The target is an acyl-ACP thioesterase from Bacillota.

Target sequence: MSAYCYRQRFPLRYTDFDFKDELSLSSLLAIIQESATGSADELGFGYEDLKPHNFGFLVVNTYGEIFRQPSFGETLTVETWPLPPRHVFFERDYRVLGGDGTPVAAAASRWCLVDLASFSLLTGEALGEADRNCPYNPEKSITVPNWKVPRMEQPAEVYRMTARQSLCDHYLHVNNTRYADLFLDCLPMQALEGRTLKTFHISYARQAKEGSELSLFAEDRGEKLLAEVRMGEETLTQAELTFAPKQV

Starting binder: MTEEEAIKVGEKTYKNLKKFFKDDEEMKEAIKKVKIKIEEYEENPEKFKSPEELFFEIILIFFGLED

Co-folded model of the target and the binder:
């Protein structure tokens, strides 16, 4: 296909891997986010393009599947493209390829474009020439079975924390890729060492600022972890993580 | 933003969504919930943390992420 596809290489570092010698979910999400940023910059609707208009893209969902774990030192190639918007829905799909070109992961994310001054949801028309000239690509890298993260039936509070400045990015809120570590910290090493992550499904309802008091609730079902970050009774982010057995 | 501004923005969003998604059965349910949420805000704005909260609730409903 000659359809638009942004491509970026990511040499993996030792610190991208977790205690199981697997690519950490937060690292995978970070390279996905970096590729989305690079693509948006190339297409004329990146952060610096939107800032003068007080516009911003807010991620609402991310869903993905991990087909295999990469090896230490492997260079991943992330391919990504924006799909044609459906009114206020902006979708982006991702393919993650290993050093040998084989699939490592696929993902999709949904976004909304917001006028941050008026709190208005915007369509692609707000992007002007960038939208009209955008080589949107309708191909899906992955079928998302359900964009809604399932609700916990038996939530248990696992731990609390105060959001520290090192978690925040230039939007002055906890960076969305960092919640992955918070979710997985609901399980001890002993529970995780027998599992390998297969899918991740995250929704982002609200943002946390530095100083926010966060509570981590979880429901461990073995092959599935449901987790959410709350501030008081408000849910900020939710995740469904599924696992396959891993030989220890 | 003011309560009146939040309601006006919400109603405009509702009308645009209804028009664009008029033949989408899954979206019809969400759009109906958006209208109900706006009405809840109009009747009891004090039940919301701020006028901006209506906006975030509309996003949750429209993206199928609300309770």
């Amino acid at each position: 296909m000659s359809a638009y596809c942004y491509r970026q290489r990511f040499p993996l570092r030792y610190t991208d891997f977790d205690f199981k010698d697997e690519l950490s979910l937060s690292s995978l999400l970070a390279i996905i986010q970096e590729s989305a940023t690079g693509s948006a910059d190339e297409l004329g609707f990146g952060y610096e393009d939107l800032k003068p208009h007080n516009f911003g893209f807010l991620v609402v969902n991310t869903y993905g599947e991990i087909f295999r774990q990469p090896s230490f030192g492997e260079t991943l190639t992330v391919e990504t493209w924006p799909l044609p918007p459906r009114h206020v829905f902006f979708e982006r799909d991702y393919r993650v390829l290993g050093g040998d070109g084989t699939p490592v992961a696929a993902a999709a994310s949904r976004w909304c474009l917001v006028d941050l001054a008026s709190f208005s949801l915007l369509t692609g028309e707000a992007l002007g020439e960038a939208d009209r000239n955008c080589p949107y690509n309708p191909e899906k890298s992955i079928t998302v079975p359900n964009w809604k993260v399932p609700r916990m039936e038996q939530p248990a509070e696992v731990y609390r924390m105060t959001a520290r400045q090192s978690l925040c990015d230039h939007y002055l809120h906890v960076n969305n890729t960092r919640y992955a570590d918070l979710f997985l910290d609901c399980l001890p090493m002993q529970a995780l060492e027998g599992r390998t992550l297969k899918t991740f499904h995250i929704s982002y309802a609200r943002q946390a600022k530095e100083g926010s008091e966060l509570s981590l609730f979880a429901e461990d079902r073995g092959e599935k972890l449901l987790a959410e970050v709350r501030m008081g009774e408000e849910t900020l982010t939710q995740a469904e993580l599924t696992f396959a057995p891993k030989q220890v | 933003m003011t309560e009146e501004e939040a309601i006006k923005v919400g109603e405009k969003t509702y009308k645009n969504l209804k028009k664009f998604f008029k033949d989408d059965e899954e979206m019809k349910e969400a759009i109906k919930k958006v209208k109900i949420k706006i009405e809840e805000y109009e009747e009891n704005p004090e039940k919301f943390k701020s006028p901006e909260e209506l906006f975030f609730e509309i996003i949750l409903i429209f993206f199928g992420l609300e309770d």

Every structure and outcome here comes from computation, not from an assay.

The first variant changes binder Phe63 to Asp, which is predicted to be severely detrimental to binding. From helix 3, the phenylalanine nestles among the target's Val60, Phe89, Arg110, Trp111 and Cys112, and its backbone hydrogen-bonds to Arg110. Aspartate trades all that for a salt bridge to Arg110, and the binder shifts position. A charge pair seems a poor substitute for a ring in this largely nonpolar pocket. The starting design remains the parent sequence, the best so far and the base for the next edit.

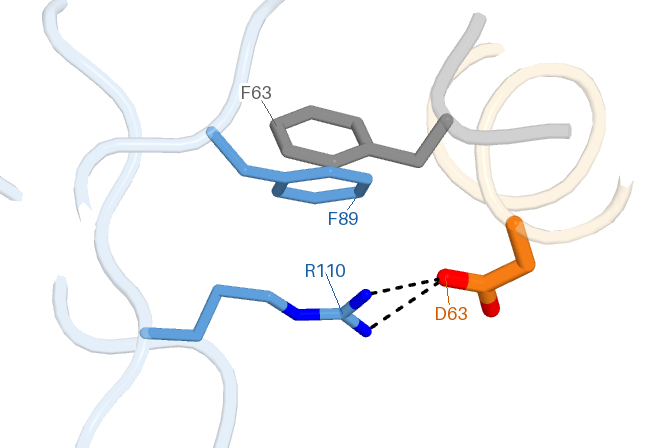
Phe63 to Asp, with the old binder overlaid on the new pose, the old side chain in gray, the new in orange, and target Phe89 and Arg110 in blue. In every panel, a dashed line is a polar contact in that particular model; a bond that most other predictions lack is treated as absent in the text.

With Phe21 to Leu, in helix 1, the binder's engagement with the target likely fades. Phenylalanine lies against a target loop at Arg86, His87 and Phe89, whereas leucine reaches only His87. The salt bridge from binder Asp24 to target Arg86 also goes. Leucine is hydrophobic too, but probably lacks the breadth to cover this loop.

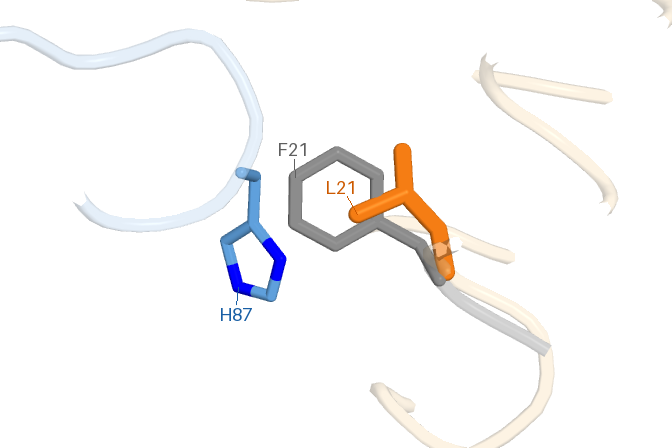
Phe21 to Leu beside target His87, with the old binder overlaid on the new pose.

Carrying Asp24 to Leu, the modelled complex appears far less stable than with the parent sequence. The aspartate sits in a binder loop and pairs with target Arg86, which an uncharged leucine cannot do. Losing that pair may be the cause, but the variant cannot be placed reliably on the target, so its contacts are unknown.

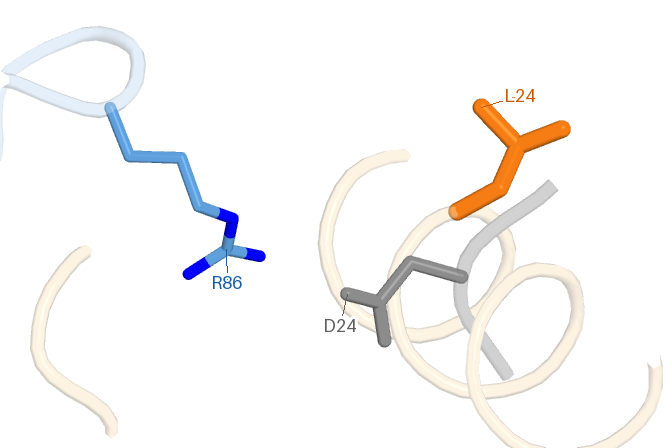
Asp24 to Leu, shown with target Arg86.

The predicted effect on affinity of Val9 to Tyr, in binder helix 1, is detrimental. Valine only grazes the target loop of Ser118, Phe119 and Ser120, while tyrosine settles against Ser118. That looks like a gain, so the contacts do not explain the decline.

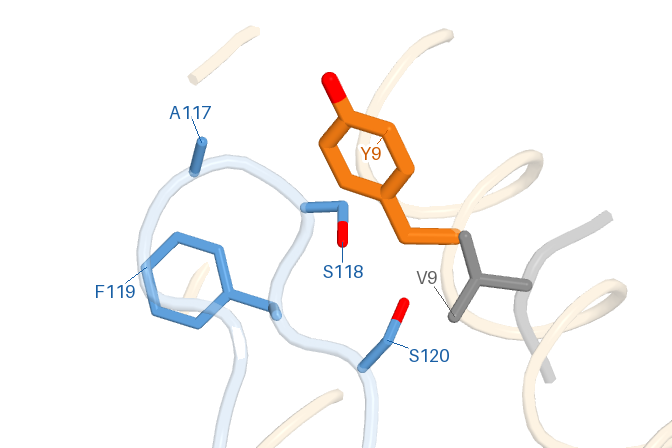
Val9 to Tyr beside target Ala117, Ser118, Phe119 and Ser120.

As far as binding the target goes, Phe63 to Leu is expected to be very harmful. Leucine still meets target Val60 and Phe89, but gives up Arg110, Trp111, Cys112 and the backbone hydrogen bond. Being nonpolar is apparently not enough here, and the side chain must also reach across the pocket.

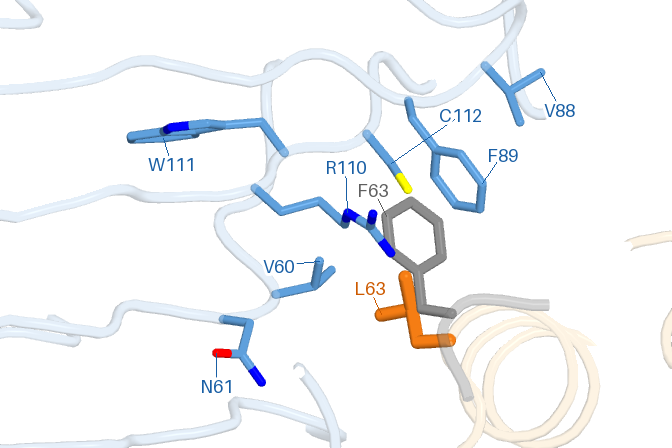
Phe63 to Leu among target residues including Val60, Phe89, Arg110, Trp111 and Cys112.

The Glu66 to Asn variant's engagement with the target likely remains steady. In the binder's tail, Glu66 hydrogen-bonds through its backbone to target Lys148, which asparagine merely brushes. Neither that bond nor the charge seems to count for much, and the parent sequence stays.

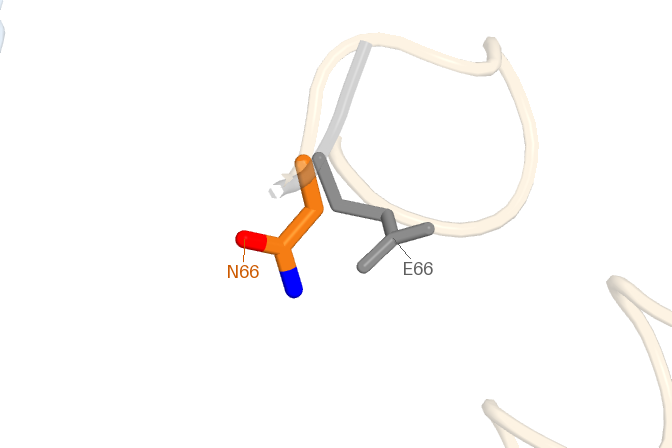
Glu66 to Asn, with no target residue near enough to draw.

With Phe21 to Val in the binder, the computed complex looks less stable than the parent's. Like leucine, valine holds on to target His87 but loses Arg86 and Phe89. Two smaller aliphatic side chains now fall short in the same way, suggesting that this loop prefers a broad ring.

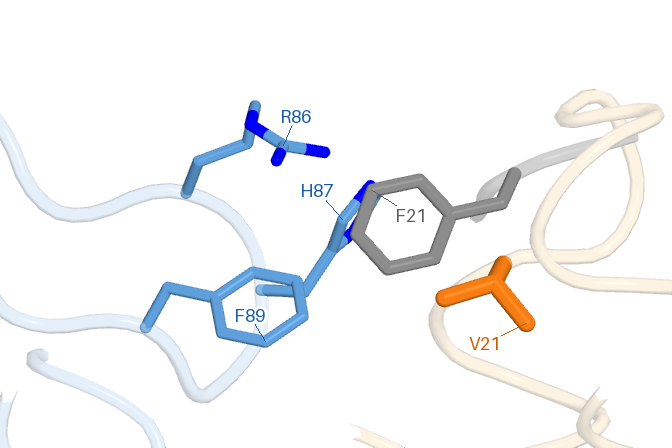
Phe21 to Val beside target Arg86, His87 and Phe89.

For Phe63 to Met, the expected effect on affinity is detrimental, though less so than with Asp or Leu. Long, flexible methionine preserves contact with target Val60, Phe89 and Cys112, along with the backbone hydrogen bond to Arg110. It loses the ring's packing against Arg110 and Trp111, so it plausibly serves as only a partial substitute.

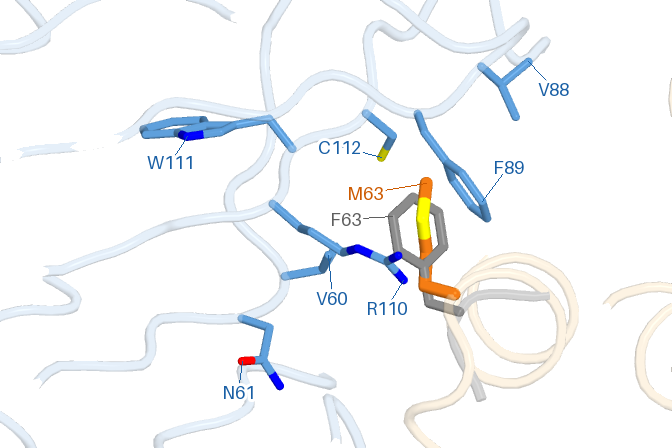
Phe63 to Met among target residues including Val60, Phe89, Arg110, Trp111 and Cys112.

For binding the target, Phe56 to Ile in helix 3 is predicted to be beneficial. Phenylalanine touches target Phe119 and Arg206, and isoleucine keeps only Phe119. Nearby, binder Ile59 gains target Cys112, while binder Phe55 leaves target Val114 and Leu121. A smaller side chain may let the helix sit more comfortably, though the contacts give no clear reason. This variant becomes the parent sequence.

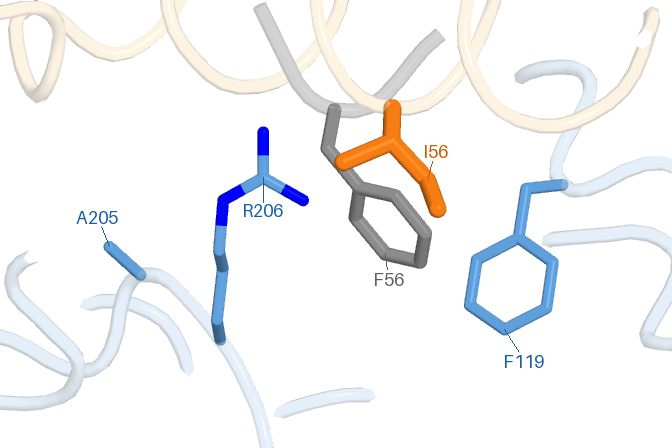
Phe56 to Ile beside target Phe119, Ala205 and Arg206.

When the neighboring edit Phe55 to Met is added, engagement with the target likely intensifies. The ring rests on target Phe119 and Ser120, and methionine on Phe119 alone. Binder Ile59 swaps target Cys112 for Phe119, and binder Phe63 swaps target Trp111 for Leu121. Perhaps the flexible chain helps its neighbors fit against this target loop. The edit joins Ile56 in the parent sequence.

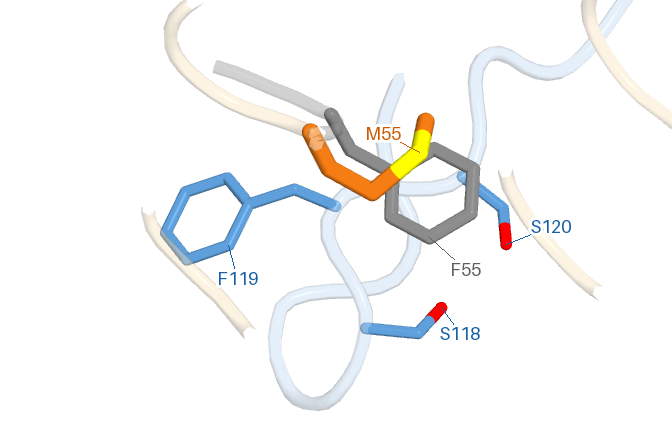
Phe55 to Met beside target Ser118, Phe119 and Ser120.

Carrying Val9 to His, the modelled complex appears about as stable as the parent's. Valine by now leans on target Ser120, while histidine hydrogen-bonds to that serine and lies against Ser118. The new bond may only repay the cost of taking polar groups out of water. Valine stays.

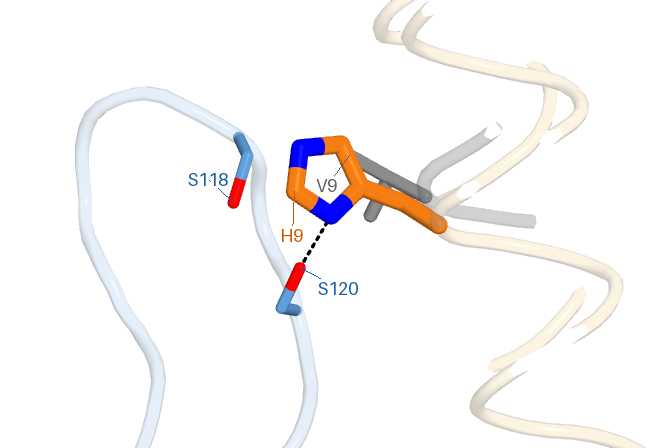
Val9 to His beside target Ser118 and Ser120.

The computed effect on affinity of Lys49 to Asn together with Phe62 to Tyr is strongly detrimental. Lys49, in a binder loop, forms a salt bridge with target Glu234, while asparagine finds no lasting partner. On helix 3, tyrosine keeps phenylalanine's contacts with target Val88 and Phe89 but brings a hydroxyl to a nonpolar patch. Either change could be costly, and this variant cannot separate them.

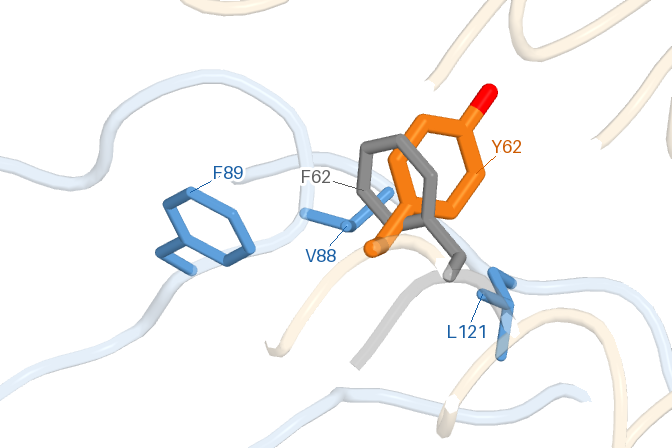
Phe62 to Tyr beside target Val88, Phe89 and Leu121.

As far as predicted binding goes, pairing Val9 to Gln with Phe21 to Asp is highly damaging. Glutamine hydrogen-bonds to target Ser120, but aspartate loses the ring's hold on target His87 and Phe89, and binder Phe62 comes away from target Val88 and Phe89. The earlier results at position 21 make aspartate the likelier cause, although neither edit is tested alone.

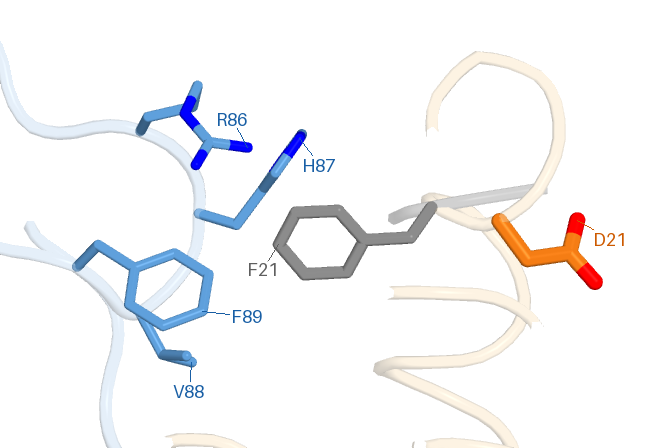
Phe21 to Asp beside target Arg86, His87, Val88 and Phe89.

With Phe20 to Tyr and Leu65 to Ala, engagement with the target likely fades sharply. In helix 1, tyrosine keeps target Thr123 but loses both the packing and the backbone hydrogen bond to target His87. In the tail, leucine covers target Val60 and Ala205, whereas alanine only skims Ser203 and Gln238. Both sites lose nonpolar contact, and either may be responsible.

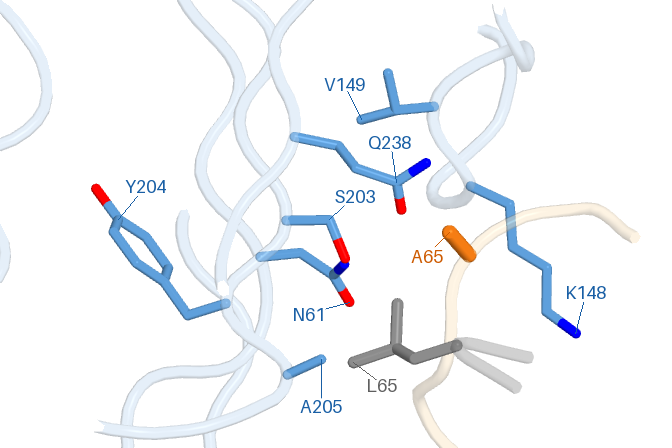
Leu65 to Ala among target residues including Ser203, Ala205 and Gln238.

Carrying Phe20 to Trp and Glu52 to Lys, the predicted complex appears more stable than the parent's. Tryptophan loses the backbone hydrogen bond to target His87, but its larger ring spans His87, Val88 and Thr123. On helix 3, lysine lies against target Phe119, which glutamate hardly reached. Binder Asp67 also gains a salt bridge to target Lys148. Better coverage of either target loop could explain the gain, and both edits enter the parent sequence.

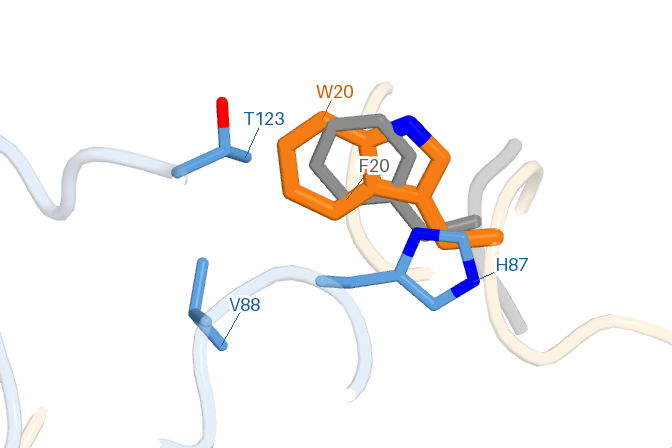
Phe20 to Trp beside target His87, Val88 and Thr123.

Little effect on affinity is expected from Glu57 to Ile, in binder helix 3. The glutamate's salt bridge with target Arg206 gives way to a glancing contact. Binder Glu53 also pairs with that arginine in the parent sequence, which may make this bridge dispensable. The edit is not kept.

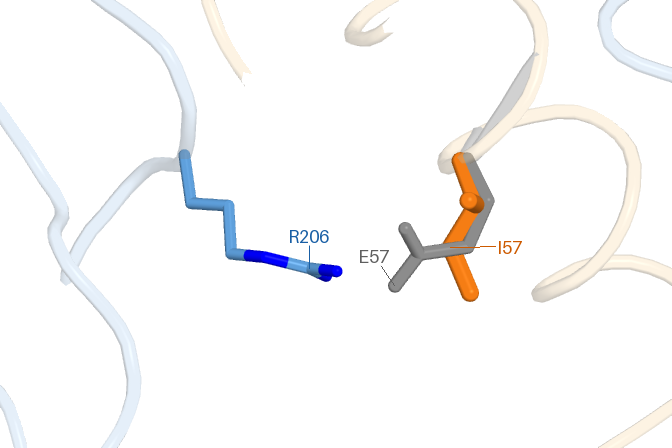
Glu57 to Ile beside target Arg206.

For binding the target, Phe21 to Met combined with Phe63 to Ile is predicted to be severely detrimental. Methionine keeps target His87 but loses Phe89. Isoleucine retains only target Val60, giving up Phe89, Arg110, Cys112, Leu121 and the backbone hydrogen bond. Their shares of the damage are unknown, but both echo the earlier losses on removing these rings.

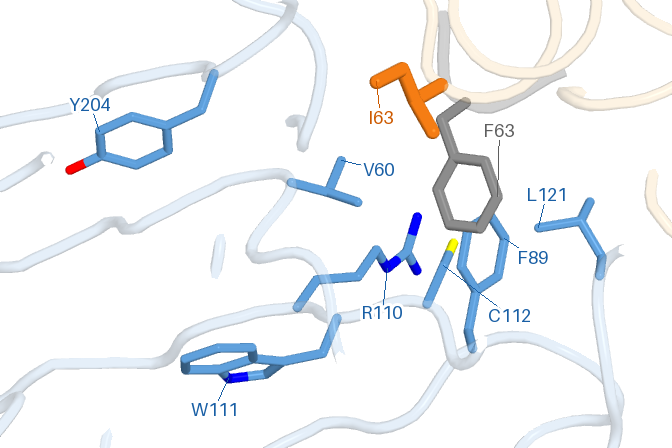
Phe63 to Ile among target residues including Val60, Phe89, Arg110, Cys112 and Leu121.

The best design overall carries Phe20 to Trp, Glu52 to Lys, Phe55 to Met and Phe56 to Ile. It is predicted to bind far better than the starting binder, with a confidently modelled interface.

Final binder: MTEEEAIKVGEKTYKNLKKWFKDDEEMKEAIKKVKIKIEEYEENPEKFKSPKELMIEIILIFFGLED

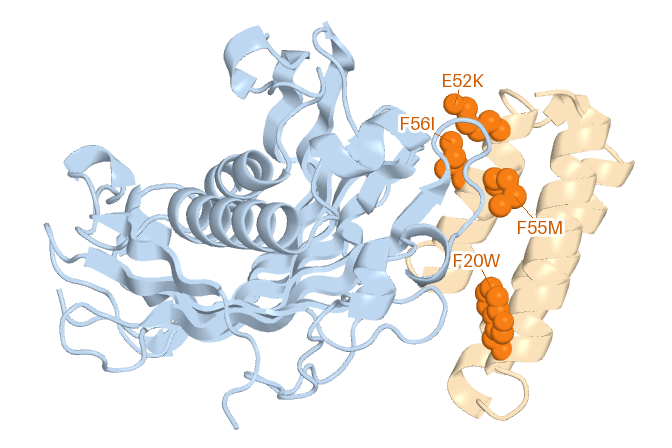
The whole final complex, with the target in pale blue, the binder in pale orange, and side chains that differ from the start as orange spheres.

Against this target, the predictions favor phenylalanine at binder positions 63 and 21. The first fills the pocket formed by target Val60, Phe89, Arg110 and Cys112, and the second covers target His87 and Phe89. Every variant replacing either ring fares worse, even with another hydrophobic residue. Around target Phe119, the preference is instead for slimmer nonpolar side chains, with Met at binder position 55 and Ile at 56. Trp20 and Lys52 are favored as a pair.

Among the binder's charges, the predictions support keeping Asp24 opposite target Arg86, while Glu57 and Glu66 each tolerate the replacement tried. They also lean toward keeping Lys49, Phe62 and Leu65 and avoiding Tyr at 20, though that evidence comes only from paired edits. At binder position 9, added contact brings no predicted benefit, and tyrosine is best avoided.